The target was the archaeal molecular chaperone DnaJ, or possibly one domain of it: MPTVKIKGFEVSVEPVKDSAHRRSVQFTNKIIEVLGKIGISVDDIEIEEEPSPMRKAPASARWYAEGTHCFYSYSRATKYVDNLQVVLKVLETEVNGISKGNKTREEFIDGYREEHDIEQERKDSREMLGLAHDHNDLNTINSAFKKKSLELHPDMPGGDTEKFKQLNKAHKTLRRELE

The starting design was a 63-residue minibinder: SEEERRRYFRFFFRVYKEVLAESDDDLTYRSVERKMRKKLRKYMDDPDLRYYFQQYLRFLFGL

Here is the predicted structure of the unmutated complex.
Amino acid sequence: MPTVKIKGFEVSVEPVKDSAHRRSVQFTNKIIEVLGKIGISVDDIEIEEEPSPMRKAPASARWYAEGTHCFYSYSRATKYVDNLQVVLKVLETEVNGISKGNKTREEFIDGYREEHDIEQERKDSREMLGLAHDHNDLNTINSAFKKKSLELHPDMPGGDTEKFKQLNKAHKTLRRELE
Amino acid sequence: SEEERRRYFRFFFRVYKEVLAESDDDLTYRSVERKMRKKLRKYMDDPDLRYYFQQYLRFLFGL
Repeated sequence: MPTVKIKGFEVSVEPVKDSAHRRSVQFTNKIIEVLGKIGISVDDIEIEEEPSPMRKAPASARWYAEGTHCFYSYSRATKYVDNLQVVLKVLETEVNGISKGNKTREEFIDGYREEHDIEQERKDSREMLGLAHDHNDLNTINSAFKKKSLELHPDMPGGDTEKFKQLNKAHKTLRRELE
Repeated sequence: SEEERRRYFRFFFRVYKEVLAESDDDLTYRSVERKMRKKLRKYMDDPDLRYYFQQYLRFLFGL
């Protein structure tokens, strides 16, 4: 069985032969479950959907834990679903290591830290919601999100999928800052 | 199929609008899922609906 060394782990990488879409949904579910075992809420997980069909479509996961934005991506396999399986296996290995006491939760989080211009992201998020850059009232932020989400939802006239996704990300950013 | 996904997503958007109109609290994945599941209870024995509902929540929250 072929393996690759990823983040110091030996990971088995067999190509997925079944329906790629169905398997990618299963792997996404398992990533959420695995991260949930160490207390990471589904609200704090982001898994990129497969982009347009590509020969080497990267798969990645982002999660937010203890004030830290974390990221892992894999792109060495030909298909998105095979790359996503590697992402799952890496995270399974990490979480199992925490469960066995071989690694602390803090060591895991630090090992996957993503560099972030958090102050610019917070500013951009307020702009996306139509709020002043110093606005700090969560109730008003939630109300602005509700109003704009109905306007930008892709099933609405004038809706836009990319703007809707940006709006959701903006809301999460501000909630994390102000909770 | 993509057409099937779109039909379910339109249905779920109608339910999501109801949840937004009724909620004064957090609009987190867990809160929205719980409220939408409540409104969708009579449809939840349909495995296709459960599949596309999970996909819709991932779409809403960038999963």

The site was a largely helical surface formed by two parts of the target chain. One ran from His21 to Glu49 and included a helix and a short strand. The other ran from Leu138 to Glu179, with a loop at His153 to Met156 lying between helices. All structures and effects on binding described here were computed, and none was measured. Each trial was compared with the reference, the best design up to that point. The first reference was the starting design, which could not be placed on the target with confidence.

The first trial put histidine in place of Arg10 and glutamine in place of Phe13, both in the binder's first helix. Neither original residue had a known partner on the target. The pair ranked lower and was dropped. The binding mode remained uncertain, and the cost could not be divided between the lost charge and the lost aromatic ring.

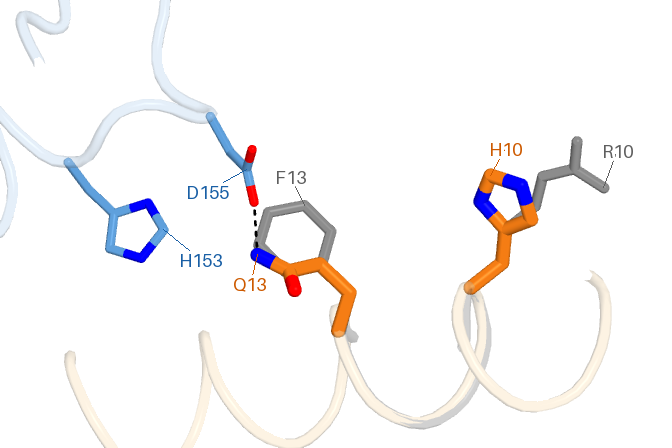
Histidine in place of Arg10 and glutamine in place of Phe13 near target His153 and Asp155, with the old binder laid onto the new pose, old side chains gray, new ones orange and target residues blue. Here and below, any dashes link polar atoms that lie close in one sampled model; the discussion ignores those that don't recur across predictions.

The second trial put phenylalanine in place of Lys17, a turn further along that helix and also without assignable contacts. It was predicted to weaken binding and was not kept. No reliable pose emerged to show why a ring did less well than the flexible, charged chain.

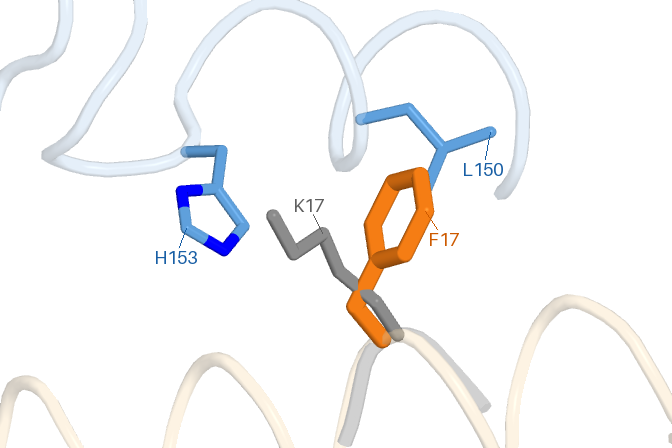
Phenylalanine in place of Lys17, with target Leu150 and His153.

The third trial placed asparagine at the position of Leu20, late in the first helix, whose partners were likewise unknown. The edit was predicted to be neutral, so the reference stood. With both designs lacking a dependable pose, this said little about what the position needed.

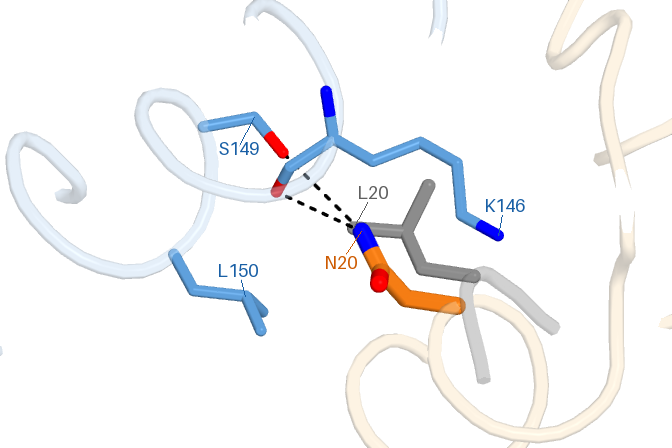
Asparagine in place of Leu20, with target Lys146, Ser149 and Leu150.

The fourth trial returned to the binder's Phe13, still without defined contacts, and substituted isoleucine alone. It ranked worse and was discarded. The pose stayed unresolved, but the result suggested that hydrophobicity alone could not stand in for a broad, flat ring.

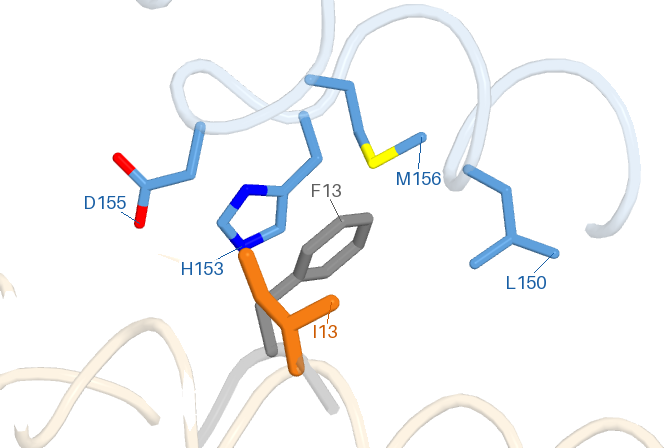
Isoleucine in place of Phe13, with target Leu150, His153, Asp155 and Met156.

The fifth trial combined methionine in place of Leu27, in the loop after the first helix, with phenylalanine in place of Gln54, in the third helix. Neither old side chain could be located against the target. The ranking hardly moved, and neither edit was retained. No trustworthy interface appeared, and two harmless edits could not be distinguished from two that cancelled.

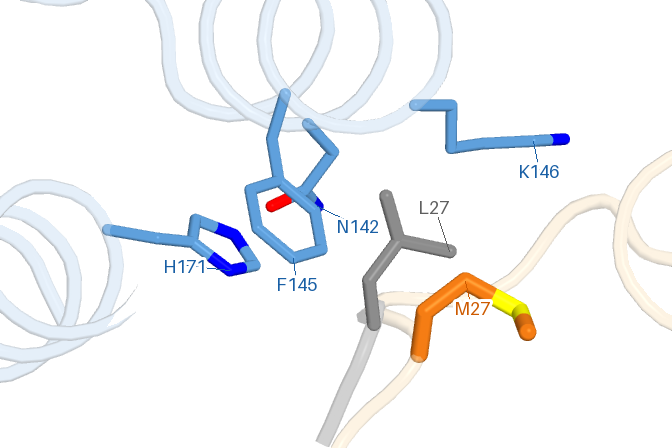
Methionine in place of Leu27, with target Asn142, Phe145, Lys146 and His171.

In the sixth trial, glutamine in place of Asp26 removed a negative charge from the same binder loop, where no contacts had been established. Predicted binding was essentially unchanged, and the aspartate stayed. The placement of the binder was as uncertain as before.

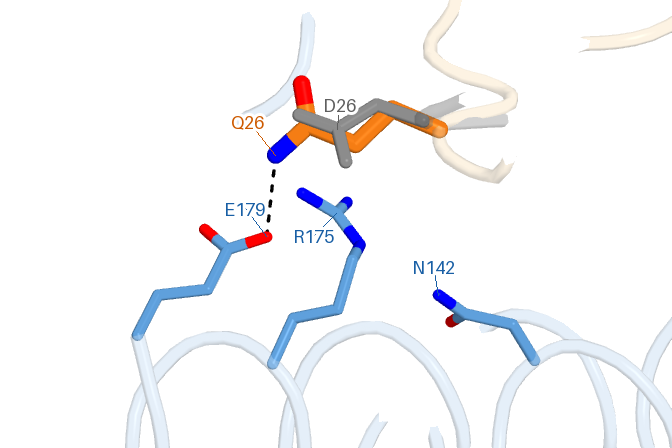
Glutamine in place of Asp26, with target Asn142, Arg175 and Glu179.

The seventh trial put valine in place of Gly62, at the end of the third helix, another residue with no known partner. This was predicted to strengthen binding greatly, and the design became the reference. The binder now took a confident pose, in which Val62 made a backbone-to-backbone hydrogen bond with Ile47 of the target strand and lay against target Lys165 and Lys169. Glycine allows many backbone conformations, whereas branched valine restricts them and suits pairing with a strand. The edit probably steadied the end of the binder while adding nonpolar surface to meet the hydrocarbon stems of the lysines.

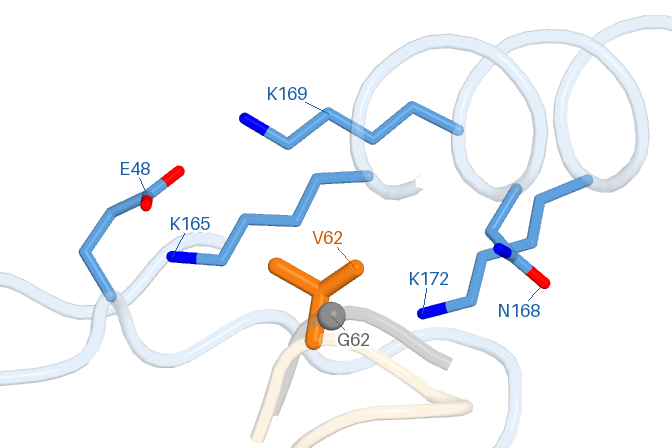
Valine in place of Gly62, with target Glu48, Lys165, Asn168, Lys169 and Lys172.

The eighth trial put glycine in place of Phe13, whose ring in the new reference rested on target Leu150, His153, Asp155 and Met156. The design ranked far lower and was set aside. Its pose was no longer dependable. Glycine removed the ring and would also tend to loosen the helix. Together with the isoleucine result, this suggested that the target loop favored a large aromatic side chain.

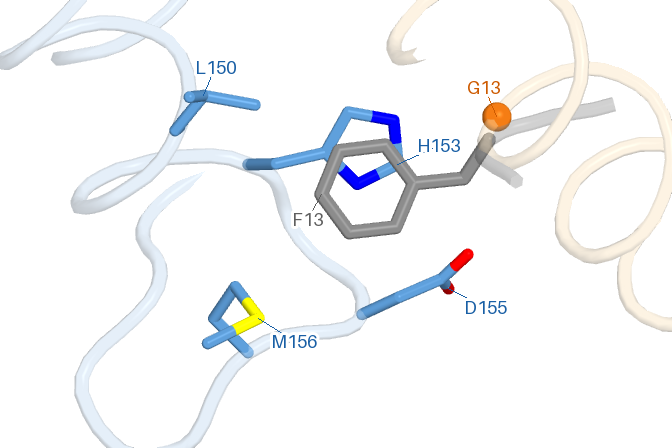
Glycine in place of Phe13, with target Leu150, His153, Asp155 and Met156.

The ninth trial introduced asparagine in place of Asp25, in the binder loop, and phenylalanine in place of Arg58, in the third helix. Asp25 had only grazed target Asn142, while Arg58 had leaned on target Thr28 and hydrogen-bonded to it. The pair was predicted to be beneficial, and both edits were carried forward. Asn25 formed hydrogen bonds with target Asn139 and Asn142, and Phe58 spread over target Val25, Thr28, Asn29 and Ile32. The binder's Tyr51 and Gln55 also came to rest on target Val25, although a hydrogen bond from its Gln54 to target Asn29 was among the contacts lost. An amide can both donate and accept hydrogen bonds, and a ring suits a partly nonpolar helix face, so either edit or both could have supplied the gain.

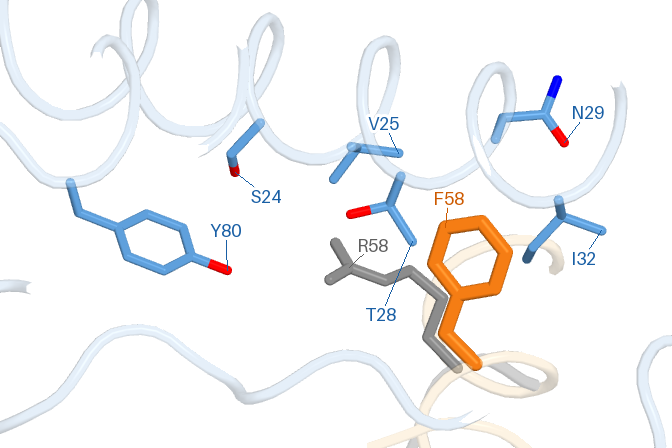
Phenylalanine in place of Arg58, with target Val25, Thr28, Asn29 and Ile32 among the residues drawn.

The tenth trial put aspartate in place of Leu63, the binder's C-terminal residue, which had lain against target Glu49. It was predicted to be strongly deleterious, and leucine was kept. Asp63 formed a salt bridge with target Lys172 and touched Lys169, but it also sat close to the like charge of Glu46. Further up the helix, the binder's Tyr51, Gln55 and Phe58 lost contacts with target Val25, His21 and Thr28, respectively, while other contacts formed. Repulsion and the shifted packing probably outweighed the salt bridge.

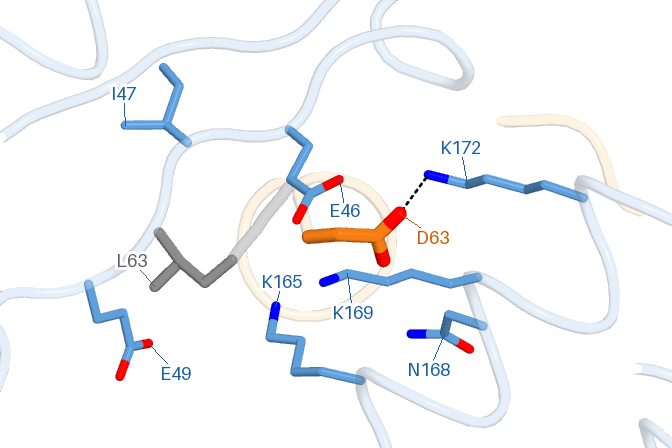
Aspartate in place of Leu63, with target Glu46, Glu49, Lys169 and Lys172 among the residues drawn.

The eleventh trial placed tryptophan at the position of Arg10, which made only glancing contact with target Asp155. It ranked far worse and was not adopted. The binder could no longer be placed with confidence, a larger effect than so slight a contact explained. Arginine may have offered a longer-range attraction to the aspartate, or the bulky indole may have fitted poorly. The earlier histidine also gave up the full positive charge, but it had not been tested alone.

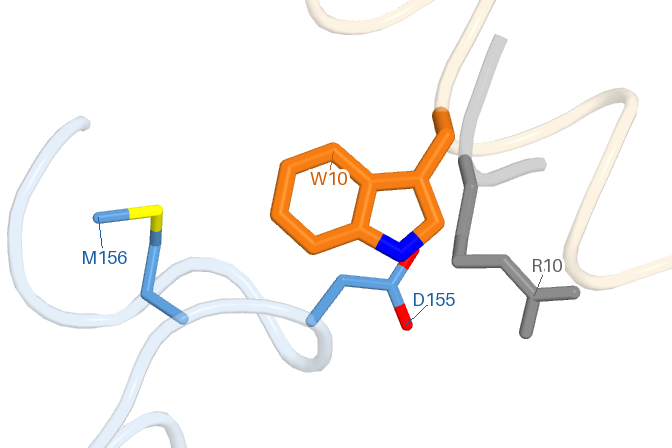
Tryptophan in place of Arg10, with target Asp155 and Met156.

The twelfth trial put phenylalanine in place of Tyr51, a third-helix residue that lay on target Arg22 and Val25. The design ranked about level with the reference, which was retained. Phe51 met the same partners, although the binder's distant Asn25 lost a hydrogen bond to target Asn142. The ring apparently did the work here, with little help from the hydroxyl.

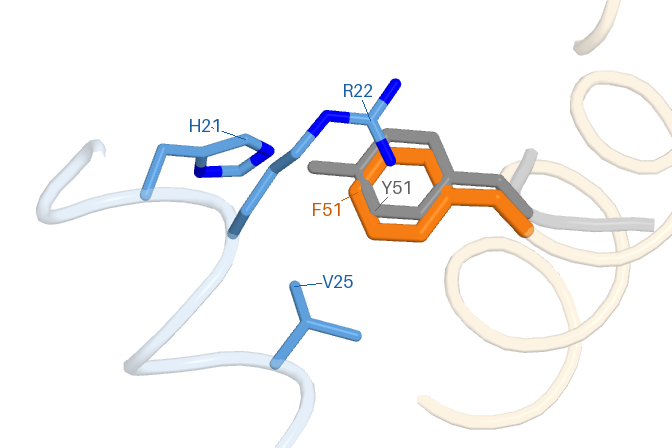
Phenylalanine in place of Tyr51, with target His21, Arg22 and Val25.

The thirteenth trial put asparagine in place of the binder's Thr28, a loop residue that just brushed target Asp43 and Arg175. It ranked higher and became the reference. Asn28 touched the same residues just as lightly, so its own contacts did not explain the gain. Nearby, the binder's Leu20 moved from target Leu150 to Lys146, and its Asp24 and Asn25 gave up backbone hydrogen bonds to the target. Asparagine may have favored a better loop shape just before the second helix.

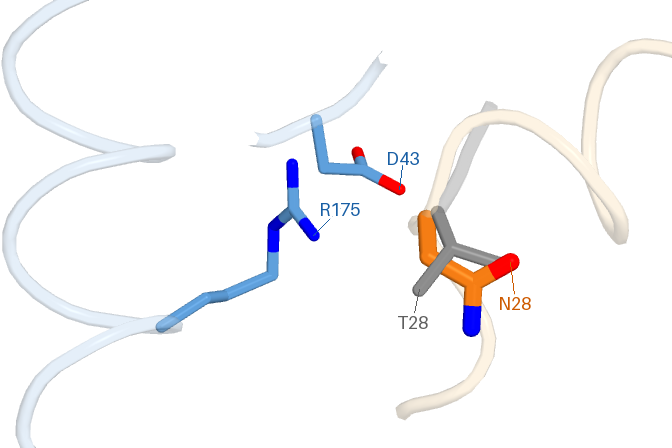
Asparagine in place of the binder's Thr28, with target Asp43 and Arg175.

The fourteenth trial put alanine in place of Leu27, which nestled against target Asn142, Lys146 and His171. This was predicted to weaken binding severely, and the edit was dropped. Ala27 kept no lasting contact with the target, the binder's Asn25 lost its hydrogen bond to Asn142, and its Leu20 slid back to Leu150. A long nonpolar side chain probably anchored the loop. Methionine could plausibly have done the same, though it had been tried only with another edit and without a settled pose.

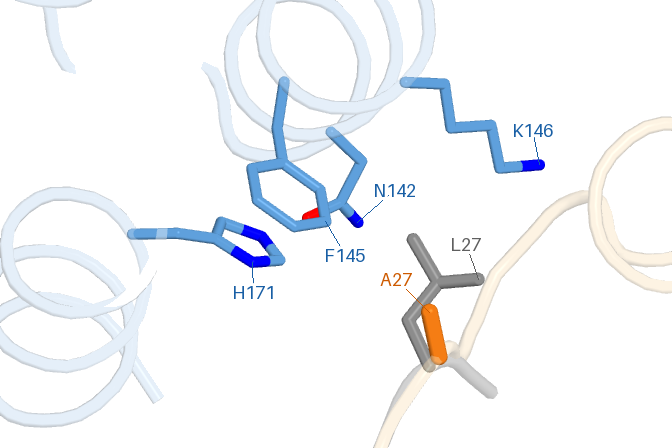
Alanine in place of Leu27, with target Asn142, Phe145, Lys146 and His171.

The fifteenth trial put aspartate in place of Leu20, which lay against target Lys146 and hydrogen-bonded to it through the backbone. The design ranked far lower and was not kept. Asp20 preserved both interactions, but the binder's Lys17 left target Leu150, and its Asn25 lost the hydrogen bonds to Asn139 and Asn142. A charge partly shielded from water may have disturbed the helix end and the adjoining loop. That would fit the neutral result for uncharged asparagine, although the earlier test, made without a defined interface, was weak evidence.

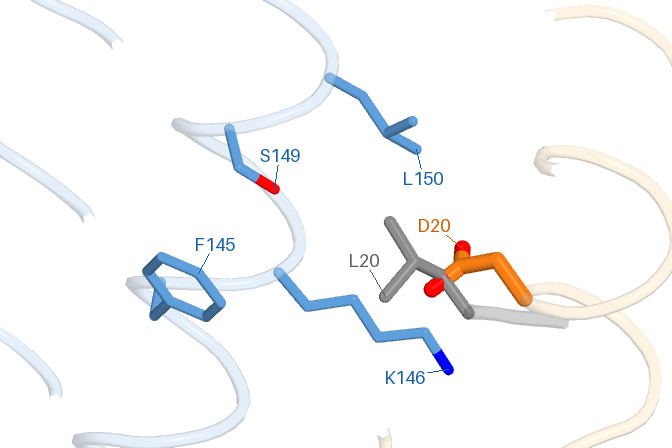
Aspartate in place of Leu20, with target Phe145, Lys146, Ser149 and Leu150.

The best design overall came from the thirteenth trial. It carried Asn25, Asn28, Phe58 and Val62, ranked far above the start and had a confidently predicted interface: SEEERRRYFRFFFRVYKEVLAESDNDLNYRSVERKMRKKLRKYMDDPDLRYYFQQYLFFLFVL

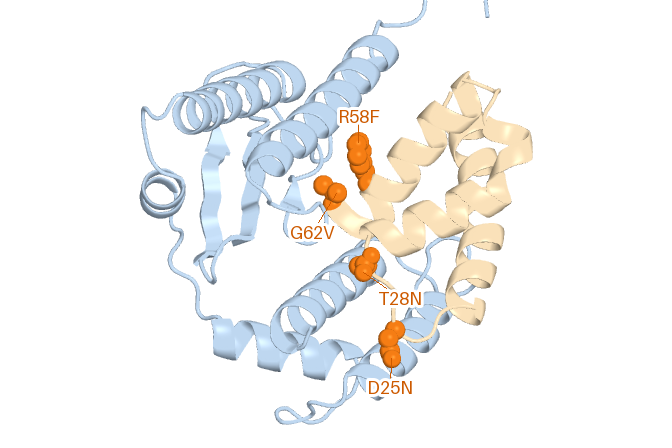
The whole final complex, with the target pale blue, the binder pale orange and the side chains that differ from the start as orange spheres.

For this target, the predictions favored a binder that held both parts of the site. The clearest gain came from valine at binder position 62, paired by its backbone with target Ile47 and resting finally against Ile32 and Glu46 as well. On the same side, aromatic rings at binder positions 51 and 58 covered the target helix from Arg22 to Ile32. Across the site, the predictions favored phenylalanine at 13 against the target's His153 loop, and leucines at 20 and 27 beside target Lys146. The binder's Tyr56, Phe59 and Leu60 added contacts around target His153 and Phe164, but were never varied.

Among the binder's polar residues, the predictions favored keeping Arg10 and Lys17 and placing asparagine at 28. Asparagine at 25 suited target Asn139 and Asn142, though its benefit was never separated from that of Phe58. They disfavored glycine at 62, smaller side chains at 13, alanine at 27, the bulky rings tried at 10 and 17, and aspartate at 20 or 63, even with a target lysine within reach.